# Tuning an antibody against an OmpR/PhoB-type domain

The target is an OmpR/PhoB-type domain-containing protein from the Terrabacteria group: MFRPEELLARIRVALRRNISEQSLDQAQPIFVNGNLQIDYLANTVFVHGKEVHLTPIEYKLLVVLSKHVGKVLTHNFLLKEVWQTVLQSDVPSLRVFMATLRKKIEEDPANPKYIQTHIRVGYRMLRHVEEE

The starting design is an antibody Fv: VH: EVQLVQSGAEVKKPGESLKISCKGSGYSYTFPPIGWVRQMPGKGLEWMGIIFANYGETRYSPSFQGQVTISADKSITTAYLQWSSLKASDTAMYYCARFGKGNPTPALDLWGQGTLVTVSS VL: DIVMTQTPLSSPVTLGQPASISCRSSQSLLDLEGYNHLSWLQQRPGQPPRLLIYEASERASGVPDRFSGSGAGTDFTLKISRVEAEDVGVYYCMQSVDPPYTFGGGTKVEIK

The predicted pose of the binder on its target:
């Protein structure tokens, strides 16, 4: 019986091969950034090969960030993309959701590796290369 | 002018269900996130959880997860706190409070008047 | 859970004299954006809590200027420069940096 991490690694290899055969001209449905993986088709998230359960809001935030890696996304942009609102009064709620998202995907939420805060502006997902 | 008005005091027996309410009113009330706080007789304040009704999300303190249900009805700007089976230890004052506007930190800047729940045989 | 420790538990004060309340957290309340998520609440006898101070030092609307907050990180202080009869009650610190949010045990201010 395989451990969950080993099973996920084997599934990942198999999926990568199948995607290569199907999508010579298509974008991959799997996002990879260091140890963070998002399967956009299944709406599933993995960190270090282990599935992480996100609420719908946390998942939407992560997806929006992952589709703009390296770009600073303003508070208003994130509010509009996820909730179609731009009210300044919603920024404190956004911060709560980002904090809980970090607790689920960051090894150390106080020193985040993936989701960088840009003070008074917004957030950015940083690009990483998986160490091997 | 914005107020949080809670439902009236309740006297219940162990094992009964109960749902208490917290209604926001006032010209500019937009249903901000609502937190629930317990205060047992002669004791301090305890965080129970919060509902982000406009975002469809609820967060519970671990001590209260599975013990209560926090819900809302956006159409009447009302949050609820609910027990399926009350215990004598649920006897307390229950407050609702709104997640404030302050930039950028959340603060509970408006509090309901409280709902006293008494559970005794 | 972040533990909030208040001292003193009781603060009897002569009318017109200052009072000082300390709050210490088990972890820093400073967020990644540089704000301290520390609030001070007042609960007068028989009343619901009332926000006095947010962000460690910012007075809430309608709060008299005799109330001031200071501190950062893990150590915070609420001061009342000149205690009035209406200031009798229990004062709580509260952190809102990391769920579940937590309160201090309270400090009773009373006139002696």
């Amino acid at each position: 019986m395989f451990r969950p991490e080993e099973l996920l690694a084997r599934i990942r290899v198999a999926l990568r091969r199948n995607i290569s055969e199907q999508s010579l001209d298509q974008a991959q449905p799997i996002f990879v950034n260091g140890n963070l993986q998002i399967d956009y088709l299944a709406n599933t998230v993995f960190v270090h090969g282990k599935e992480v359960h996100l609420t719908p809001i946390e998942y939407k935030l992560l997806v929006v960030l992952s589709k703009h890696v390296g770009k600073v996304l303003t508070h208003n942009f994130l509010l509009k993309e996820v909730w179609q609102t731009v009210l300044q009064s919603d920024v404190p709620s956004l911060r709560v959701f980002m904090a809980t998202l970090r607790k689920k995907i960051e090894e150390d939420p106080a020193n985040p590796k993936y989701i960088q805060t840009h003070i008074r502006v917004g957030y950015r997902m940083l690009r990483h290369v998986e160490e091997e | 002018e914005v107020q949080l008005v809670q439902s009236g005091a309740e006297v219940k027996k162990p094992g009964e269900s109960l749902k208490i309410s917290c209604k926001g009113s006032g010209y500019s009330y937009t249903f901000p996130p609502i937190g629930w706080v317990r205060q047992m007789p002669g004791k301090g304040l305890e965080w129970m959880g919060i509902i982000f009704a406009n975002y469809g999300e609820t967060r519970y303190s671990p001590s209260f997860q599975g013990q209560v249900t926090i819900s809302a009805d956006k159409s009447i700007t009302t949050a609820y706190l609910q027990w399926s089976s009350l215990k004598a230890s649920d006897t307390a004052m229950y407050y609702c409070a709104r997640f404030g506007k302050g930039n950028p930190t959340p603060a509970l800047d408006l509090w309901g008047q409280g709902t006293l729940v008494t559970v005794s045989s | 859970d972040i533990v909030m420790t208040q001292t003193p538990l009781s603060s009897p004060v002569t009318l017109g004299q200052p009072a000082s309340i300390s709050c210490r957290s088990s972890q820093s309340l400073l967020d990644l954006e540089g704000y301290n998520h520390l609030s001070w609440l007042q609960q007068r006898p028989g009343q619901p809590p009332r926000l006095l101070i947010y962000e460690a030092s910012e007075r809430a609307s309608g709060v008299p200027d005799r109330f001031s907050g200071s501190g950062a990180g893990t150590d915070f202080t609420l001061k009342i420069s000149r205690v009035e009869a209406e200031d009798v009650g229990v004062y709580y610190c509260m952190q809102s940096v990391d769920p579940p949010y937590t309160f201090g045990g309270g400090t009773k201010v009373e006139i002696k």

Residues are numbered sequentially along each chain. All structures and affinity changes here are predictions, with no experimental measurements behind them.

The site is largely helical. The heavy-chain CDR-H2 loop covers target I57, W83, S93 and F97, a mostly hydrophobic patch bordered by T55, E58 and D90. Light-chain loops meet a basic region that includes target R95, R102 and K103. Each step starts from the best design so far.

## Step 1: Light-chain D31S

Light-chain D31S is expected to enhance affinity and is carried forward. The CDR-L1 aspartate has no stable target contact, and serine only grazes target R95, so direct contacts do not explain the gain. Next door, light-chain L32 loses its contact with target A110.

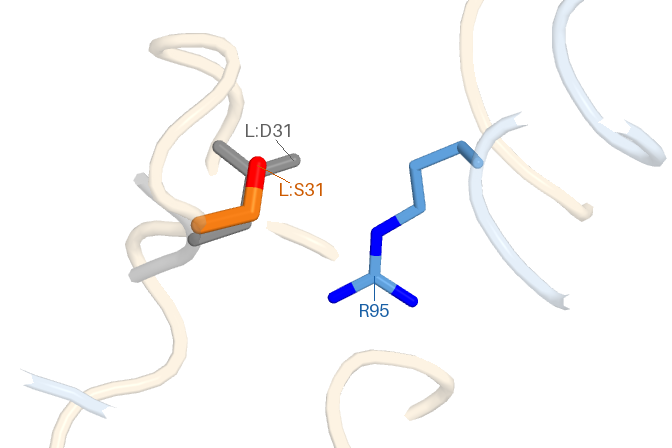
Light-chain D31S near target R95, with the old side chain gray, the new one orange and target residues blue. Only one of the repeated predictions is pictured each time, with dashes for its possible hydrogen bonds; the discussion ignores those that don't recur across predictions.

## Step 2: Heavy-chain Y55F/light-chain P99F

With heavy-chain Y55F/light-chain P99F, predicted affinity rises, and both substitutions stay. Removing the CDR-H2 tyrosine's hydroxyl costs a hydrogen bond to target D90, but the ring still rests against target W83, D90 and F97 and now meets S93.

In CDR-L3, the proline's backbone hydrogen bond to target K103 gives way to phenylalanine packing against target V96 and T100. Covering more nonpolar surface may help, though this step cannot divide the credit.

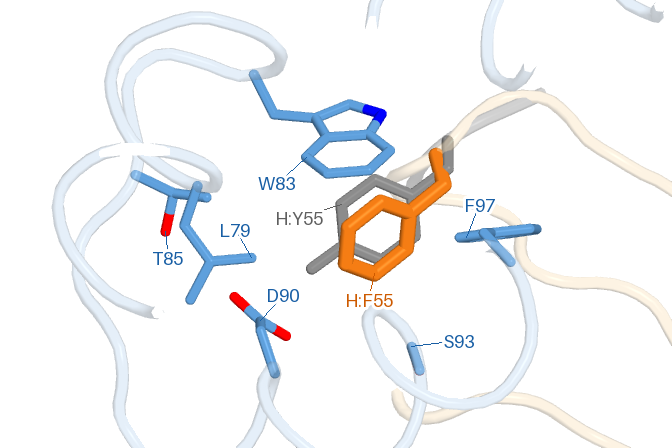
Heavy-chain Y55F among target W83, D90, S93 and F97.

## Step 3: Heavy-chain E57L/light-chain D98E

Heavy-chain E57L/light-chain D98E is expected to reduce affinity sharply and is discarded. The complex cannot be modelled reliably, leaving only the old contacts as clues.

Heavy-chain E57 hydrogen-bonds to target T55 and the backbone of I57, which a leucine side chain cannot do. Light-chain D98 forms a salt bridge with target K103, and glutamate keeps that charge but alters its reach. The leucine is the more drastic change, although either could contribute.

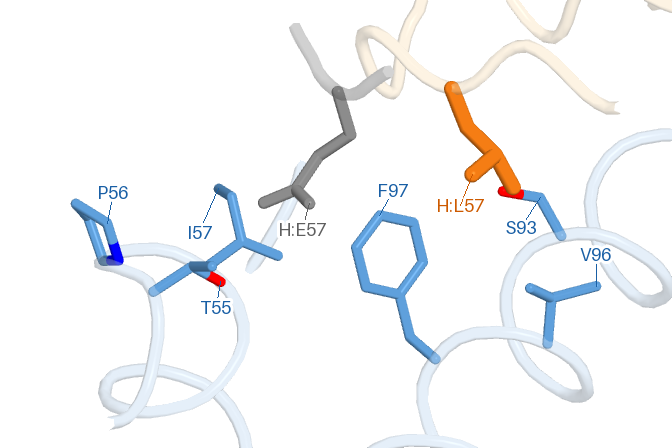
Heavy-chain E57L beside target T55, I57 and F97.

## Step 4: Light-chain S31D/L32P

After light-chain S31D/L32P, predicted affinity falls, so the pair is dropped. Light-chain position 31 makes no lasting contact as either residue, while proline lies against target R102 and P112, as leucine does.

Neighbouring light-chain E33 trades a hydrogen bond to target Y123 for one to T117 and picks up contact with I119. This suggests a small adjustment of CDR-L1, which either substitution could cause.

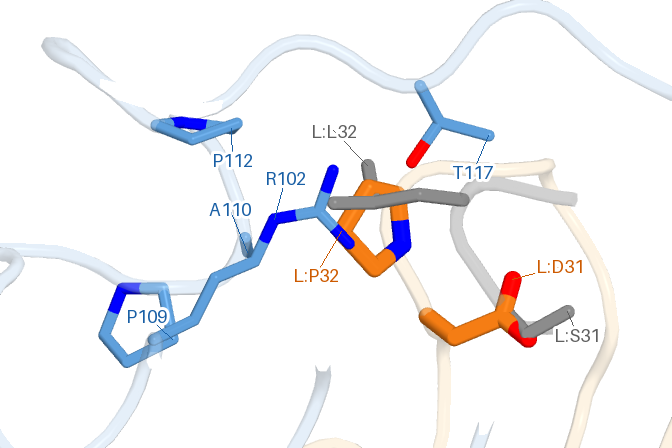
Light-chain S31D/L32P with target R102, P112 and T117.

## Step 5: Light-chain L32P

On its own, light-chain L32P is also expected to reduce affinity, and leucine stays. Proline touches target R102, A110 and P112, and light-chain E33 gains a hydrogen bond to target T117. However, packing is lost between light-chain E33 and target R95, and between heavy-chain E57 and target T55.

Proline is therefore unfavorable even without S31D. Its ring restricts the backbone, which may disturb how the loop sits.

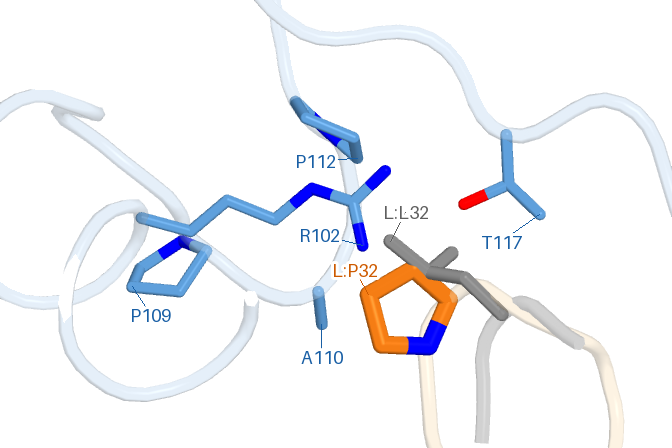
Light-chain L32P near target R102, A110 and P112.

## Step 6: Heavy-chain N54K/light-chain G34E

Heavy-chain N54K/light-chain G34E raises predicted affinity and becomes the best design so far. Where the CDR-H2 asparagine merely brushes target W83, lysine forms a salt bridge with target D90.

In CDR-L1, a glycine with no stable contact becomes a glutamate that leans on target I119, and light-chain E33 gains a hydrogen bond to target T117. Both longer side chains find new partners, so either may contribute.

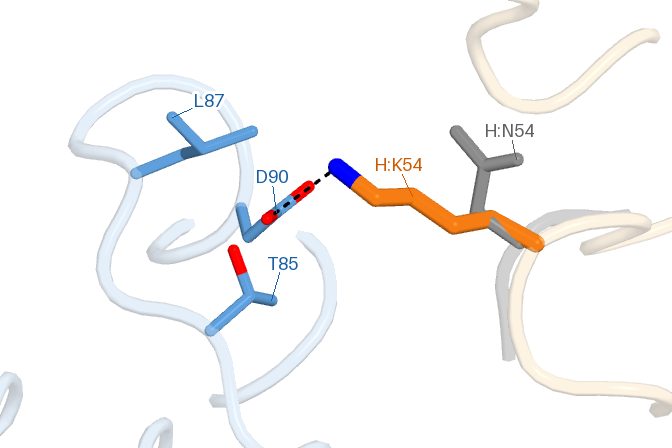
Heavy-chain N54K with target T85, L87 and D90.

## Step 7: Heavy-chain F55T/R59Y/light-chain F99W

Combining heavy-chain F55T/R59Y with light-chain F99W makes predicted affinity fall steeply, and none is kept. No dependable binding geometry emerges.

Threonine removes the ring that covers target W83 and F97, tyrosine removes the charge paired with target E58, and tryptophan adds bulk beside target V96 and T100. Any of these could be disruptive.

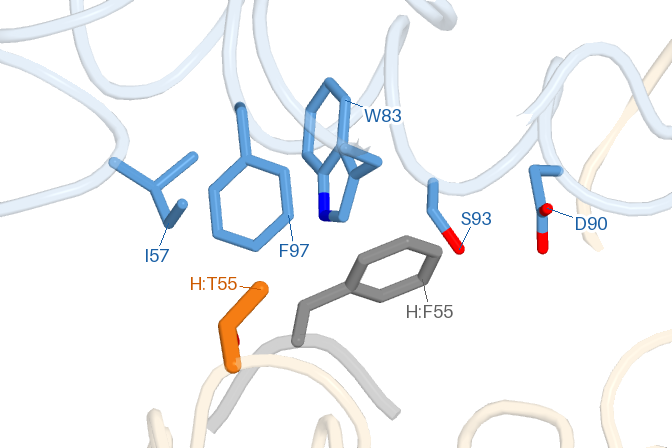
Heavy-chain F55T among target W83, D90, S93 and F97.

## Step 8: Heavy-chain K54N/light-chain F99P

Heavy-chain K54N/light-chain F99P, a return to the starting residues, is expected to reduce affinity greatly and is rejected. Asparagine gives up the salt bridge to target D90. Proline still meets target V96 and T100 and regains its backbone hydrogen bond to K103.

Elsewhere, light-chain E33 loses its salt bridge to target R102 and its hydrogen bond to T117, while heavy-chain R59 gains a hydrogen bond to target T100. The result supports keeping the lysine and phenylalanine without showing which matters more.

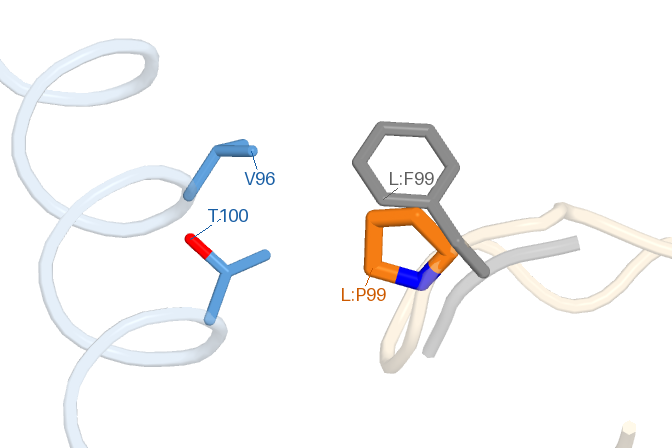
Light-chain F99P beside target V96 and T100.

## Step 9: Heavy-chain F99Y/K101T/N103T

In CDR-H3, heavy-chain F99Y/K101T/N103T is expected to enhance affinity, and all three substitutions are carried forward. Heavy-chain T101 settles against target S89, whereas the lysine has no stable partner. Heavy-chain Y99 loses a faint contact with target V96, and heavy-chain position 103 still only skims target P92. Heavy-chain R59 also stops packing against target F97.

The new contact may help, as might shedding a positive charge near a partly basic site, but no substitution is tested alone.

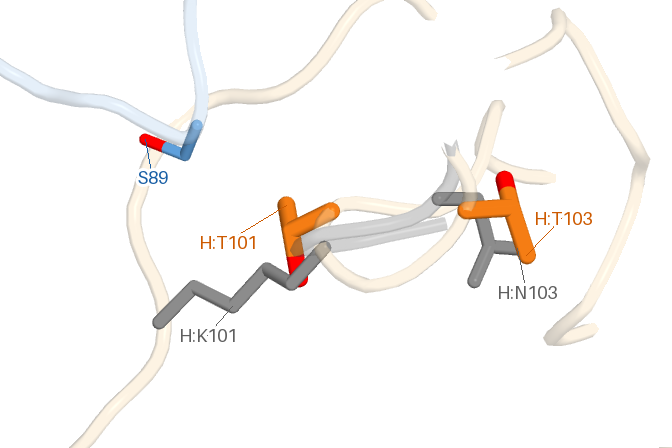
Heavy-chain K101T/N103T with target S89.

## Step 10: Heavy-chain T103G/P106L

Heavy-chain T103G/P106L leaves predicted affinity essentially unchanged and is not adopted. Glycine, like threonine, hardly reaches target P92. Leucine packs against target P92 and V96, where proline only grazes V96.

Meanwhile, heavy-chain E57 loses its hydrogen bond to the backbone of target I57, so gains and losses may cancel.

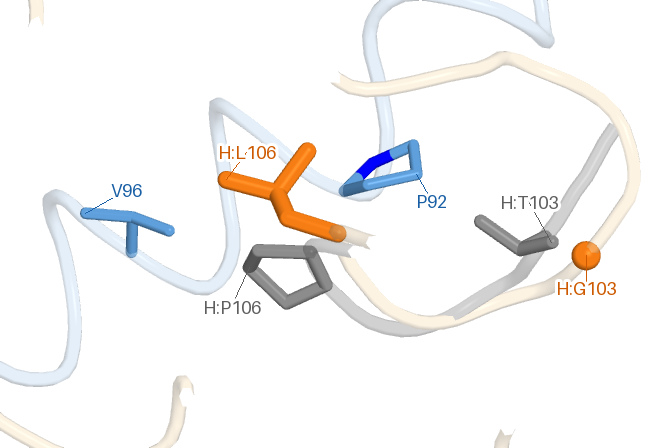
Heavy-chain T103G/P106L near target P92 and V96.

## Step 11: Heavy-chain F52V/light-chain L32I

With heavy-chain F52V/light-chain L32I, predicted affinity falls sharply, and the pair is set aside. Valine keeps the phenylalanine's partners, target S93, V96 and F97, while isoleucine holds target P112 but loses R102.

The antibody also shifts. Heavy-chain T30 and P33 gain contacts, but heavy-chain E57 loses its hydrogen bonds to target T55 and I57. The original side chains may help hold the antibody where those bonds can form.

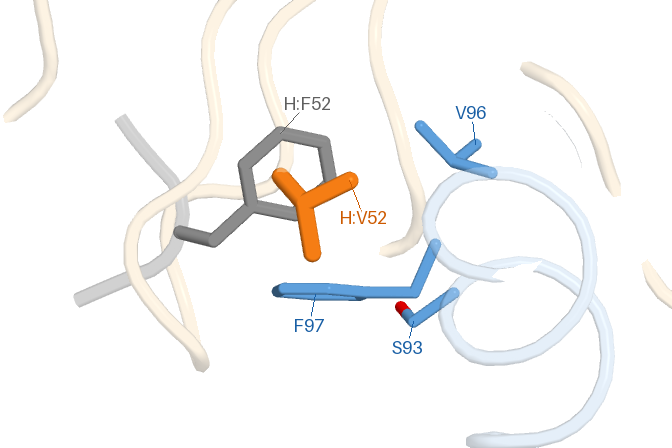
Heavy-chain F52V with target S93, V96 and F97.

## Step 12: Heavy-chain F52M/E57K

Heavy-chain F52M/E57K brings a large fall in predicted affinity and is discarded. The antibody binds differently in the model, with methionine against target I30 and lysine just reaching target D39.

Replacing a flat ring with a flexible chain, while turning an acidic hydrogen-bond acceptor into a positive donor, probably spoils the match to the original site.

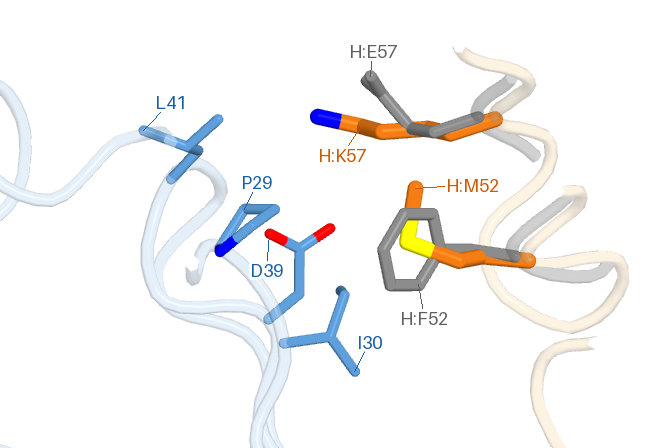
Heavy-chain F52M/E57K near target I30 and D39, with the old binder laid onto the new pose.

## Step 13: Heavy-chain E57T

The single substitution heavy-chain E57T is expected to reduce affinity greatly, so glutamate stays. Threonine still touches target I57 and F97 but lacks the hydrogen bonds to target T55 and the I57 backbone. The salt bridge from heavy-chain R59 to target E58 also disappears, as does the hydrogen bond from light-chain E33 to target T117.

This isolates the glutamate's importance. Target T55 and I57 lie at the start of a helix, where exposed backbone NH groups generally welcome a carboxylate. Threonine probably lacks the reach and charge for that role, and leucine and lysine offer no carboxylate either.

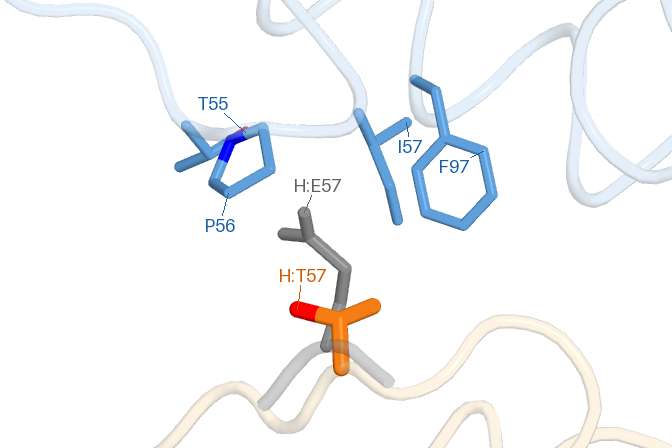
Heavy-chain E57T beside target T55, P56, I57 and F97.

## Step 14: Heavy-chain P33M/R59Y/light-chain Y101V

Heavy-chain P33M/R59Y with light-chain Y101V lowers predicted affinity and is not retained. The CDR-H1 methionine packs against target P92 and S93, where proline only brushes S93. Heavy-chain Y59 replaces the salt bridge to target E58 with hydrogen bonds to E58 and T100, and the light-chain valine loses a slight contact with target V96.

Nearby, heavy-chain K54 gains hydrogen bonds, and heavy-chain F55 exchanges target D90 and S93 for I57. The new contacts may not compensate for the lost charge pair and altered packing.

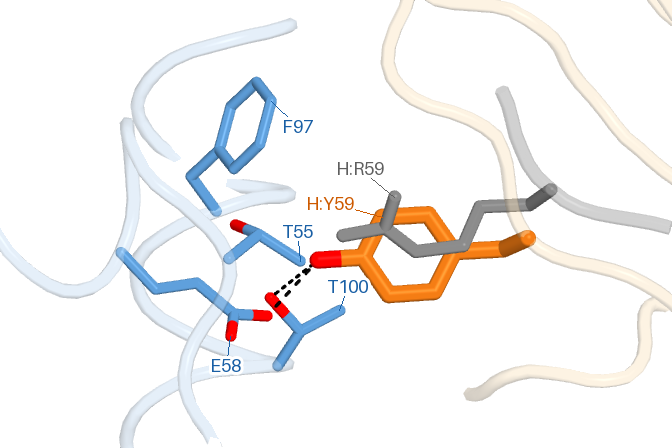
Heavy-chain R59Y with target E58, F97 and T100.

## Step 15: Heavy-chain F52Y/light-chain F99Y

Heavy-chain F52Y/light-chain F99Y is expected to reduce affinity, so both phenylalanines remain. Heavy-chain Y52 keeps target S93 and F97 but loses V96, while light-chain Y99 keeps target V96 and T100. Heavy-chain T30 gains contact with target L87.

Neither added hydroxyl finds a hydrogen bond on the target, so partly burying one or both may carry a cost.

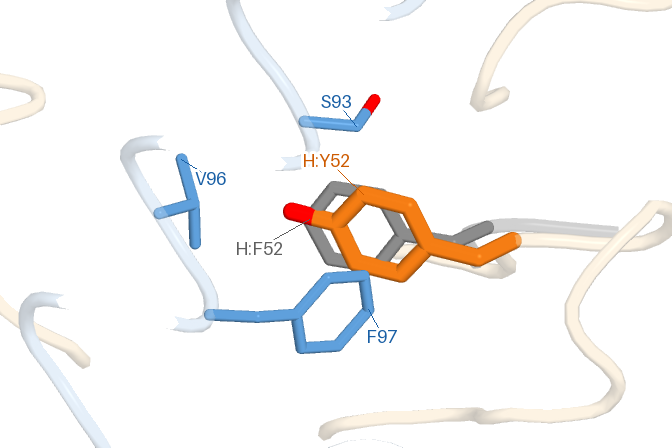
Heavy-chain F52Y beside target S93, V96 and F97.

## Step 16: Heavy-chain F55Y

With heavy-chain F55Y, predicted affinity holds about level, and the best design so far stands. Tyrosine retains the ring's contacts, adds target I57 and restores the hydrogen bond to target D90, which may just repay the cost of removing the hydroxyl from water.

This hints that light-chain P99F drives the gain in step 2, although the surrounding sequence now differs.

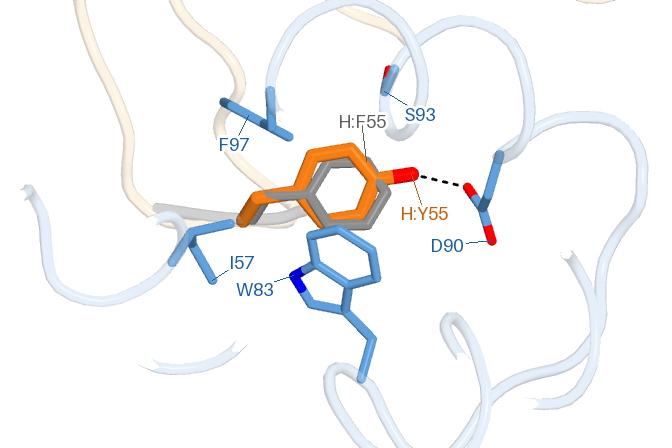
Heavy-chain F55Y among target I57, W83, D90, S93 and F97.

## The final design

The best design overall comes from step 9, with predicted affinity far above the start and a confidently modelled interface. It carries heavy-chain N54K/Y55F/F99Y/K101T/N103T and light-chain D31S/G34E/P99F.

Its sequence is: VH: EVQLVQSGAEVKKPGESLKISCKGSGYSYTFPPIGWVRQMPGKGLEWMGIIFAKFGETRYSPSFQGQVTISADKSITTAYLQWSSLKASDTAMYYCARYGTGTPTPALDLWGQGTLVTVSS VL: DIVMTQTPLSSPVTLGQPASISCRSSQSLLSLEEYNHLSWLQQRPGQPPRLLIYEASERASGVPDRFSGSGAGTDFTLKISRVEAEDVGVYYCMQSVDFPYTFGGGTKVEIK

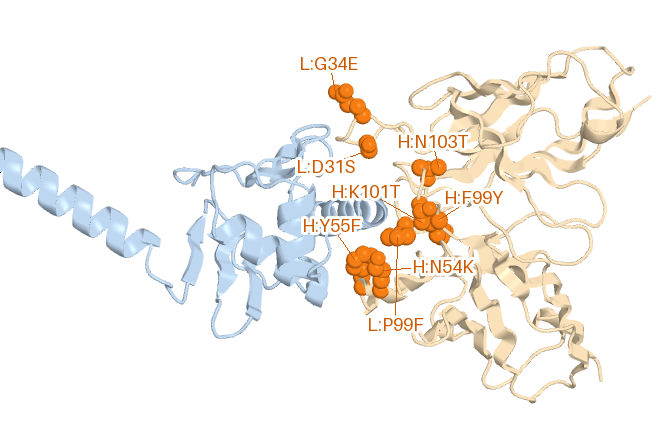
The final complex, with the target pale blue, the binder pale orange and side chains that differ from the start as orange spheres.

## What this target wants

The predictions most clearly favor glutamate at heavy-chain position 57, hydrogen-bonded to target T55 and the I57 backbone. Beside it, they favor aromatic rings along the helix face bearing target S93, V96, F97 and T100: phenylalanine at heavy-chain 52 and light-chain 99, and phenylalanine or tyrosine at heavy-chain 55.

Around that core, the favored designs match charges. Heavy-chain K54 and R59 pair with target D90 and E58, while light-chain E33 and D98 pair with target R102 and K103. Light-chain S31 and L32 are each favored in single comparisons. Most other preferences rest on combined substitutions, and light-chain E33 is never varied.

The predictions argue against replacing heavy-chain E57 or putting proline at light-chain 32. More tentatively, they discourage shrinking the core rings, adding hydroxyls that lack partners, and trading away the surrounding salt bridges.